# Designing a nanobody against a DUF3892 domain-containing protein

A tryptophan sits in a loop near the C-terminus of the target, a DUF3892 domain-containing protein from Actinomycetes, beside strands and helices that complete the site. The binder was a 124-residue nanobody, numbered sequentially along its chain. All structures and binding effects here were predicted by computer, not measured in a laboratory.

Target sequence: MAVQITHVRFSGFQKTHEAISTFRWKNDGDGDTGDSSKAEMVDYLDNRGGRAFVSSGANRVEVGTVHPSGGTPYLRTYADKVWTNNLLSLPTF

Starting nanobody: DVQLVESGGGLVQPGGSLRLSCAYSGSTFRLYEVDWYRQAPGKERELVAGIIVGIGTAADSTNYADSVKGRFTISRDSAKNTVYLQMNSLKPEDTAVYYCNAFFQDGRRLYEYWGQGTQVTVSS

Predicted structure:
């Protein structure tokens, strides 16, 4: 099942992908909403067959995971093999 | 397993040149990005130069720290699985350990790797 990420929360002053601590989402199938931590979102995408998207006008940009060497995985958008910054443009909460 | 091996460091006089190499191996994934970082003793690691690999007919995208613009050039040779940092007009403040940092893409996953580093010393 797929979710749309609608808002992000940053853990510090810098607005970087690594600093997003919490994601607000909406489930496409049933309309449920929720907030999930970075770790929960990574697990959803990597291990539970989940998919996540960010709206870009009439289109969607898929969300993937980034796996730093020795660090904590985090989320970033990508389209056609190009990694983009759509999460950083979302409203905060 | 992915391996990144830096080479080409050494001792050089001010005004001299060095070419660093970052040779990568062990990945079946697509190379997405390579960055060079440096860290001098007692200082924080800083980004020096980066290259994002172009897709299809698109050209690679490069960027540089202000402190090295016009002196350093990042490039790649995909046939040799190597990214280079050409360093010209070297200054004592360029003395640091230089690290290669690479990202490989597997679908919706991006994996980061680091090399062990190579020492560059600019001294009279």
């Amino acid at each position: 099942m797929a979710v749309q990420i609608t808002h992000v929360r940053f853990s510090g002053f810098q607005k970087t992908h690594e600093a997003i601590s919490t994601f607000r989402w909406k489930n496409d199938g049933d309309g449920d909403t929720g907030d999930s931590s970075k770790a929960e979102m990574v697990d959803y995408l990597d291990n539970r067959g989940g998919r996540a998207f960010v709206s870009s006008g009439a289109n969607r940009v898929e969300v993937g995971t980034v796996h730093p060497s020795g660090g904590t995985p985090y989320l970033r958008t990508y389209a056609d093999k190009v990694w983009t910054n759509n999460l950083l443009s979302l409203p905060t909460f | 397993d992915v391996q990144l091996v830096e080479s080409g460091g050494g001792l050089v006089q001010p005004g001299g040149s060095l070419r660093l190499s970052c040779a990568y191996s062990g990945s079946t994934f697509r190379l997405y990005e390579v960055d060079w970082y440096r860290q001098a003793p007692g200082k924080e690691r800083e980004l020096v130069a980066g290259i994002i690999v172009g897709i299809g007919t698109a050209a690679d995208s490069t960027n540089y720290a202000d402190s090295v613009k016009g002196r350093f050039t990042i490039s790649r040779d995909s046939a040799k699985n190597t990214v280079y940092l050409q360093m010209n007009s070297l200054k004592p403040e360029d003395t640091a350990v230089y690290y290669c940092n690479a990202f490989f893409q597997d679908g919706r996953r991006l994996y980061e790797y680091w090399g062990q580093g190579t020492q560059v010393t600019v001294s009279s």

In the starting model, the nanobody's CDR3 ran along target residues T65 to H67, pairing backbone to backbone, while its R108 and R109 formed salt bridges with target E62 and D46. Nanobody Y32 and Q105 contacted the tryptophan, W83. Each round mutated the best design so far and was compared with it.

## Round 1: R109K

R109K, in CDR3, was expected to leave affinity about the same, and was not kept. The arginine had formed a salt bridge with target D46 and a hydrogen bond to its backbone. Lysine retained the positive charge but only rested against D46, which suggested that those polar contacts were dispensable.

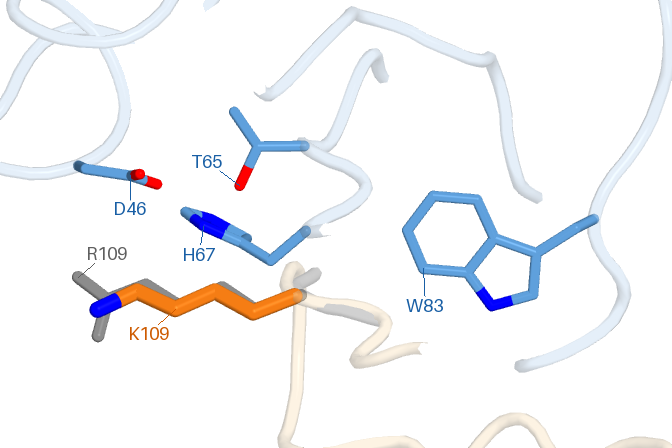
R109K near target D46, T65, H67 and W83, with the old side chain in gray, the new one in orange and target residues in blue. Here and below, any dashes link polar atoms that lie close in one sampled model; the description keeps to bonds found in a majority of the models.

## Round 2: Y32R/I55R/L110I

Y32R/I55R/L110I, spanning all three CDRs, was expected to reduce affinity sharply and was discarded. The complex could not be modelled reliably. Y32 had contacted target W83, I55 had lain against target K81, and L110 against target V66 and W83. Adding arginines near K81 may have caused repulsion, but no single mutation could be blamed.

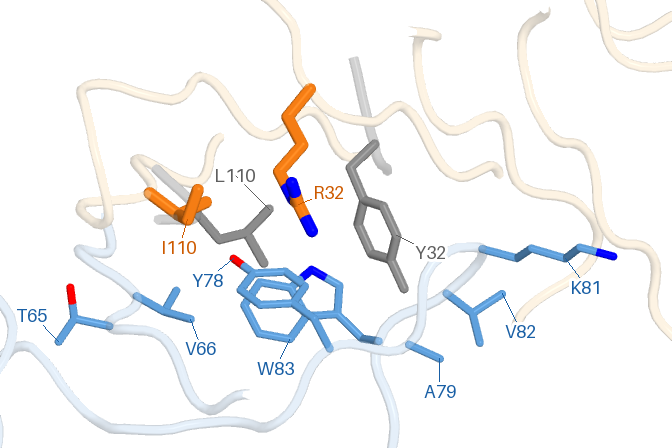
L110I and Y32R, with target residues including V66, K81 and W83.

## Round 3: G107L

With G107L in CDR3, no real change in affinity was expected, so the starting design stayed. Glycine had grazed target Y78 and W83, and leucine only grazed Y78, gaining little from its added hydrophobic surface.

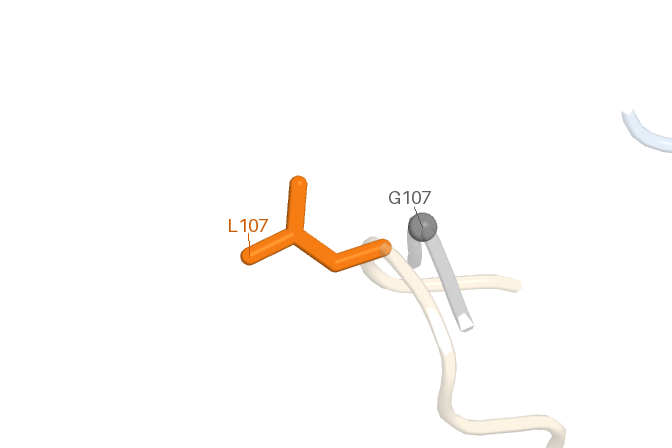
G107L, with no target residue close enough to draw.

## Round 4: L110T

L110T was also expected to have little effect on affinity and was not adopted. The smaller, polar threonine lost leucine's packing on target V66 and W83, but kept the backbone pairing with T65 and H67 and added a hydrogen bond to the T65 backbone.

The nanobody also shifted. Its Y32 left target W83 and its I55 left K81, while its framework residues L47 and N63 met W83 and its E33 formed a salt bridge with target R76. These gains and losses may have balanced out.

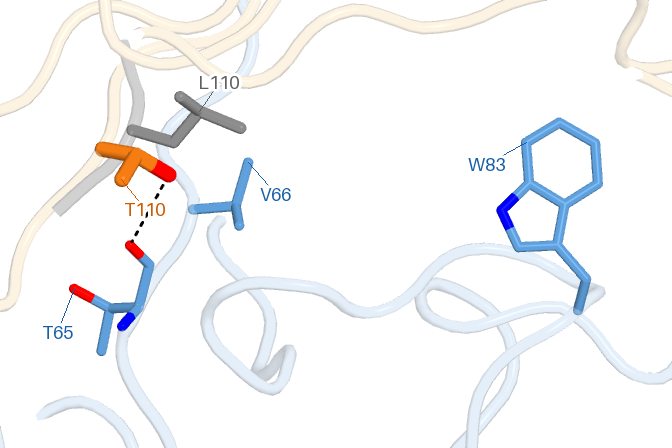
L110T beside target T65, V66 and W83.

## Round 5: Y32M/R108E/R109Y

A large reduction in affinity was expected from Y32M/R108E/R109Y, which was rejected. No dependable binding pose emerged. The mutations removed the aromatic ring lying on target W83 and the arginines paired with target E62 and D46. Putting glutamate where R108 had met E62 was plausibly unfavorable, though this was not tested alone.

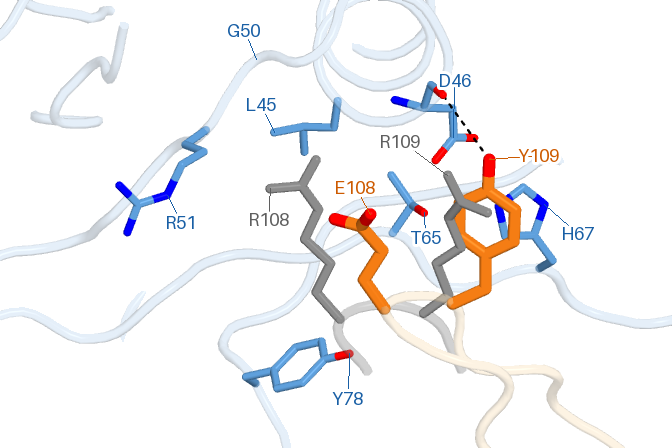
R108E and R109Y, with target residues including D46, R51 and Y78.

## Round 6: I55E/Q105M/G107I

I55E/Q105M/G107I was expected to enhance affinity and became the best design so far. In CDR3, Q105 had hydrogen-bonded to target W83, whereas methionine laid its flexible, nonpolar chain against target Y78. In CDR2, position 55 lost its packing on target K81. Neither E55 nor I107 held a consistent contact.

The nanobody moved much as in round 4: its E33 paired with target R76, and its L47 and N63 replaced Y32 on W83. Its R108 also lost a hydrogen bond to the backbone of target L45. A similar shift had brought no benefit earlier, so the new methionine packing may have mattered, but the mutations' contributions could not be separated.

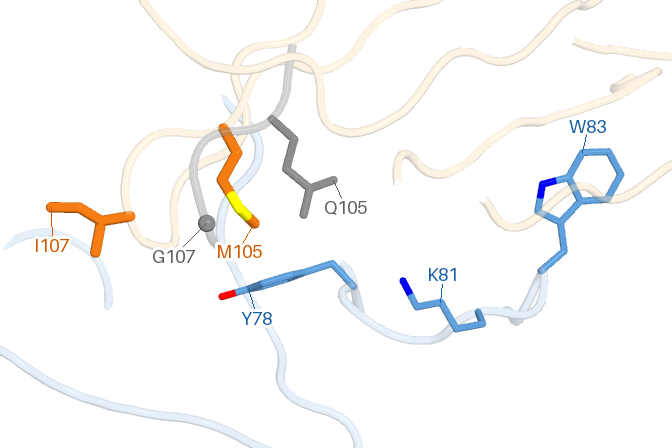
Q105M and G107I near target Y78, K81 and W83.

## Round 7: E112D

Shortening a CDR3 side chain with E112D was expected to leave affinity essentially unchanged, and glutamate was retained. Aspartate preserved the packing on target V66 and P68 and the backbone pairing with H67 and S69. It lost the hydrogen bond to target Y74, apparently at little cost, while nanobody R108 regained its bond to the target L45 backbone.

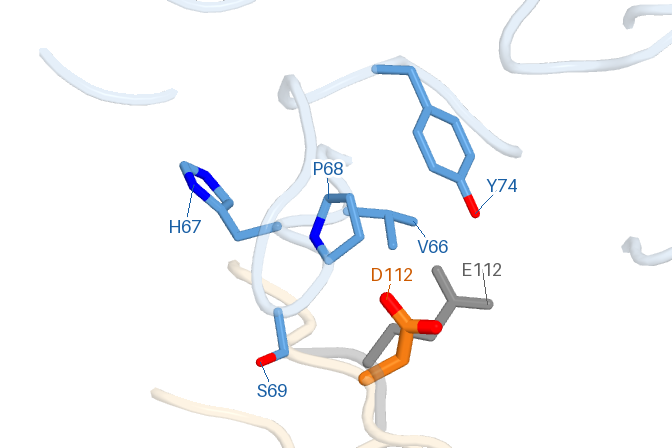
E112D beside target V66, H67, P68, S69 and Y74.

## Round 8: I107G

I107G, which restored the original glycine, was expected to enhance affinity. It was carried forward, leaving I55E/Q105M as the best design so far. Neither residue had a lasting contact with the target, so contacts did not explain the gain. Glycine may have let CDR3 bend more easily than the β-branched isoleucine did, although leucine had been tolerated here in the starting design.

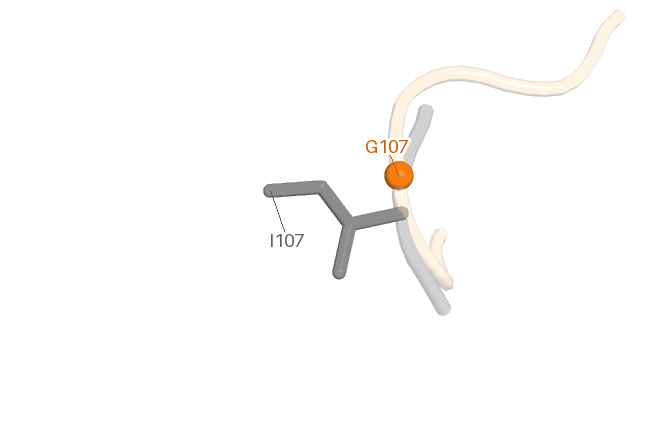
I107G, with no target residue near enough to be shown.

## Round 9: R109Q

Affinity was expected to hold roughly steady with R109Q, which was not kept. Glutamine gave up the salt bridge with target D46 but still packed against that residue and hydrogen-bonded to it. A flexible polar side chain seemed sufficient here, even without a charge.

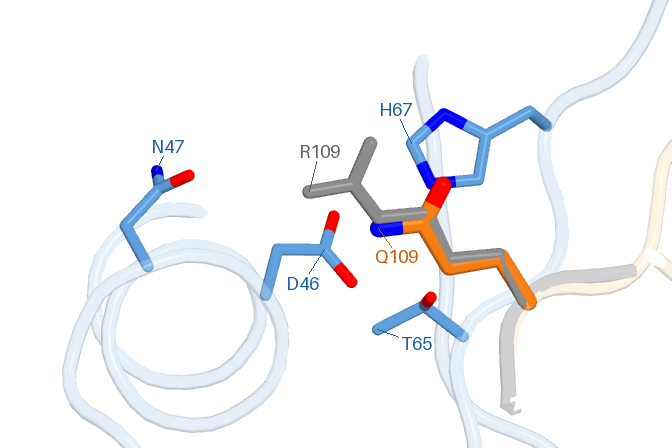
R109Q near target D46, N47, T65 and H67.

## Round 10: E112V

E112V was expected to reduce affinity greatly and was dropped. Valine kept the backbone pairing and the contact with target P68, but lost the packing on V66 and the hydrogen bond to Y74. Aspartate had lost that bond harmlessly, so the missing carboxylate or valine's branched shape was a likelier cause.

The nanobody also slid back toward its starting arrangement. Its Y32 returned to target W83 and its E55 touched K81, while its E33 lost target R76 and its L47 and N63 left W83.

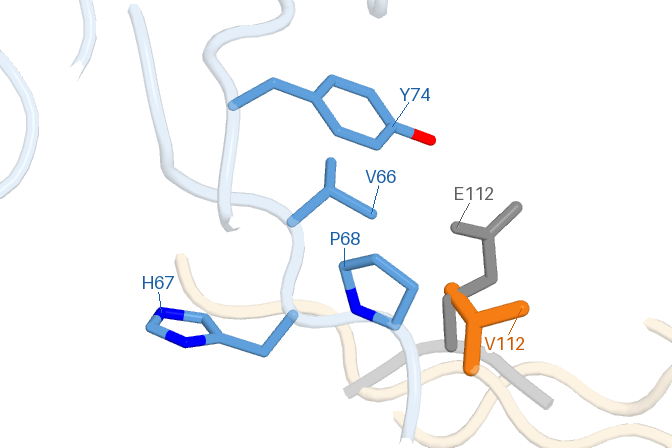
E112V beside target V66, H67, P68 and Y74.

## Round 11: R109H

For R109H, the expectation was a steep reduction in affinity, so arginine stayed. Histidine lost the salt bridge but packed on target D46 and hydrogen-bonded to D46 and T65. These contacts did not account for the result, since lysine and glutamine had also lacked the salt bridge. The short, rigid ring may have fitted less well than a flexible chain.

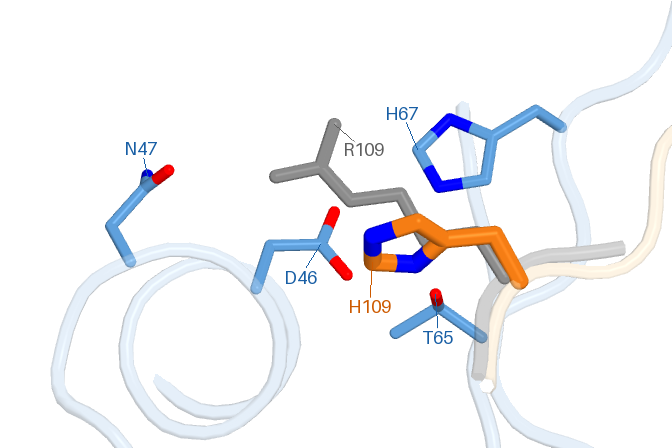
R109H near target D46, N47, T65 and H67.

## Round 12: Y32W/G50R/Y111S

Y32W/G50R/Y111S was expected to reduce affinity substantially and was not taken forward. In CDR1, tryptophan traded tyrosine's hydrogen bond to the target A79 backbone for packing on Y78. In CDR2, arginine reached target W83, which glycine had only brushed, but brought a positive charge near target R76. In CDR3, serine lost most of tyrosine's contact with target H67. Nanobody R109 settled against H67 and lost its bond to the D46 backbone. Any of these changes could have contributed.

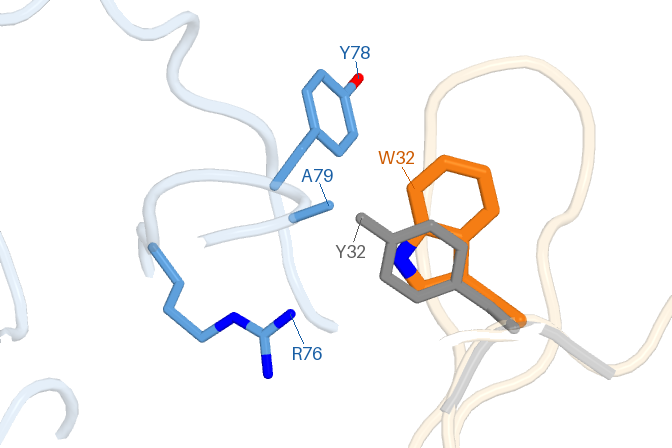
Y32W near target R76, Y78 and A79.

## Round 13: D106E

D106E was expected to make no appreciable difference to affinity and was set aside. Neither acidic residue at this CDR3 position engaged the target consistently. Nanobody R109 gained packing on target H67, without evident benefit.

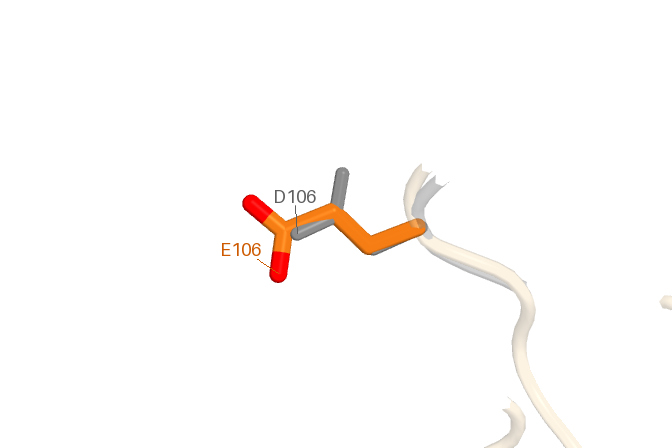
D106E, with no target residue within drawing range.

## Round 14: I52M/Y111S/Y113L

A severe reduction in affinity was expected for I52M/Y111S/Y113L, and it was discarded. Methionine in CDR2 packed on target A79 as isoleucine had. In CDR3, however, replacing the tyrosines left only glancing contacts with target H67 and S69. Nanobody R109 moved against H67, losing its packing on D46 and its bond to that residue's backbone. Y111S was shared with round 12, making it a suspect, but it was never tried alone.

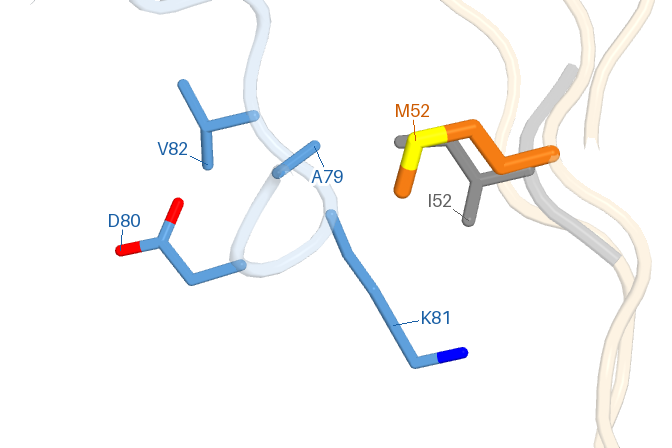
I52M near target A79, D80, K81 and V82.

## Round 15: G50V

G50V in the nanobody's CDR2 was expected to leave affinity much as it was, and was not adopted. Valine packed on target W83, which glycine had scarcely reached, and nanobody Y32 gained contact with target Y78. A small hydrophobic group evidently fitted, but the extra packing brought no predicted advantage.

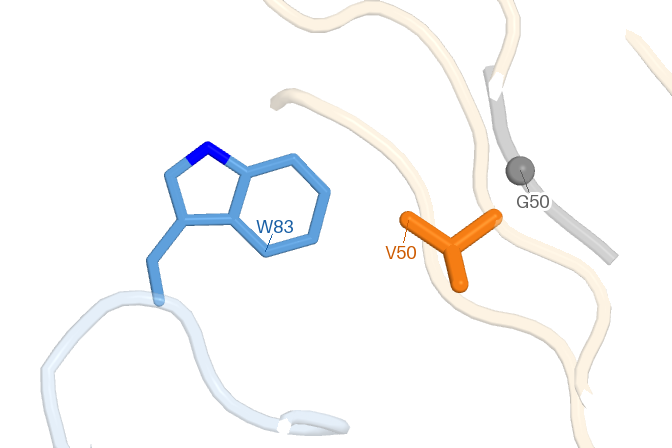
G50V beside target W83.

## Round 16: R108W

R108W was expected to reduce affinity, so arginine was retained. Tryptophan kept the packing on target R51 and the hydrogen bond from its own backbone to target Y78. It added packing on Y78, and nanobody R109 gained contact with target H67. The salt bridge with target E62 was lost, however, and probably outweighed both the new packing and the removal of a like charge near R51.

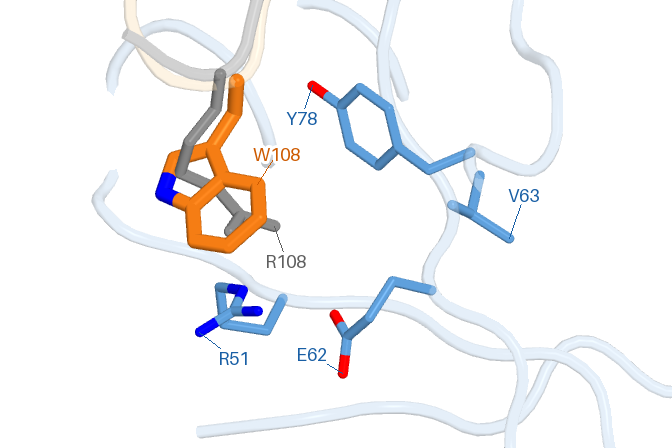
R108W among target R51, E62, V63 and Y78.

## Round 17: E33D/R109I/L110V

E33D/R109I/L110V was expected to reduce affinity drastically and was rejected. The model gave no trustworthy placement for the nanobody. The mutations shortened the acid paired with target R76, removed the polar partner of target D46, and trimmed the leucine lying on target V66 and Y78. Their individual effects remained unresolved.

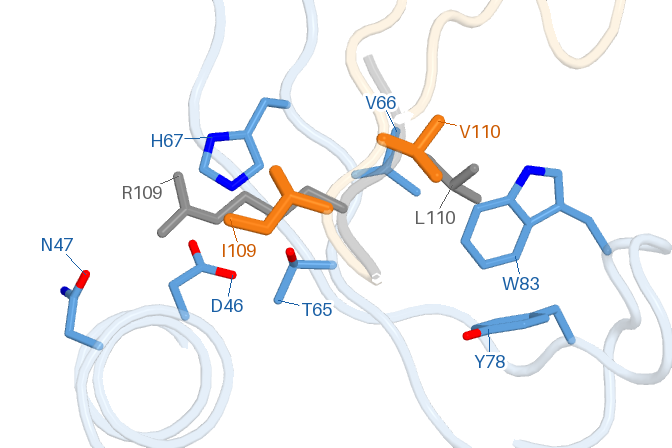
L110V and R109I, with target residues including D46, V66 and Y78.

## The resulting design

The best design overall was I55E/Q105M, reached in round 8. It had a confidently modelled interface and was expected to bind far better than the starting nanobody.

Final sequence: DVQLVESGGGLVQPGGSLRLSCAYSGSTFRLYEVDWYRQAPGKERELVAGIIVGEGTAADSTNYADSVKGRFTISRDSAKNTVYLQMNSLKPEDTAVYYCNAFFMDGRRLYEYWGQGTQVTVSS

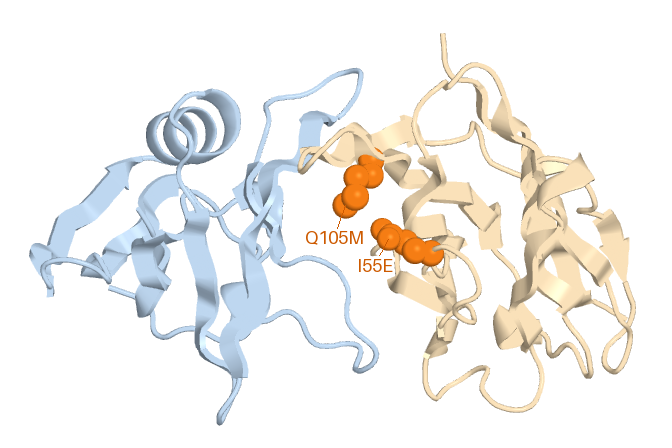
The final complex, with the target in pale blue, the nanobody in pale orange and side chains that differ from the start as orange spheres.

## What the predictions favored

The predictions favored a CDR3 whose backbone paired with target T65, H67 and S69 through nanobody positions 110 and 112. Along this stretch, nanobody F103 and L110 covered target V66, Y111 lay on H67, and Y113 on S69. Position 112 did best with an acid, either glutamate or aspartate. Position 108 preferred arginine, facing target E62, while position 109 accepted long, flexible polar residues beside target D46.

Around the target's loop, the favored arrangement placed nanobody M105 on Y78, Y32 and I52 at A79, and framework L47 and N63 on W83. Nanobody E33 paired with target R76, and E44 hydrogen-bonded to target Q14. M105 and E55 were favored as a pair, and glycine was preferred to isoleucine at 107.

The predictions argued against valine at 112, histidine at 109 and tryptophan at 108. Combinations that removed Y111, reversed the charge at 108 or added arginines near target R76 or K81 also warranted avoiding, though the individual culprits were uncertain.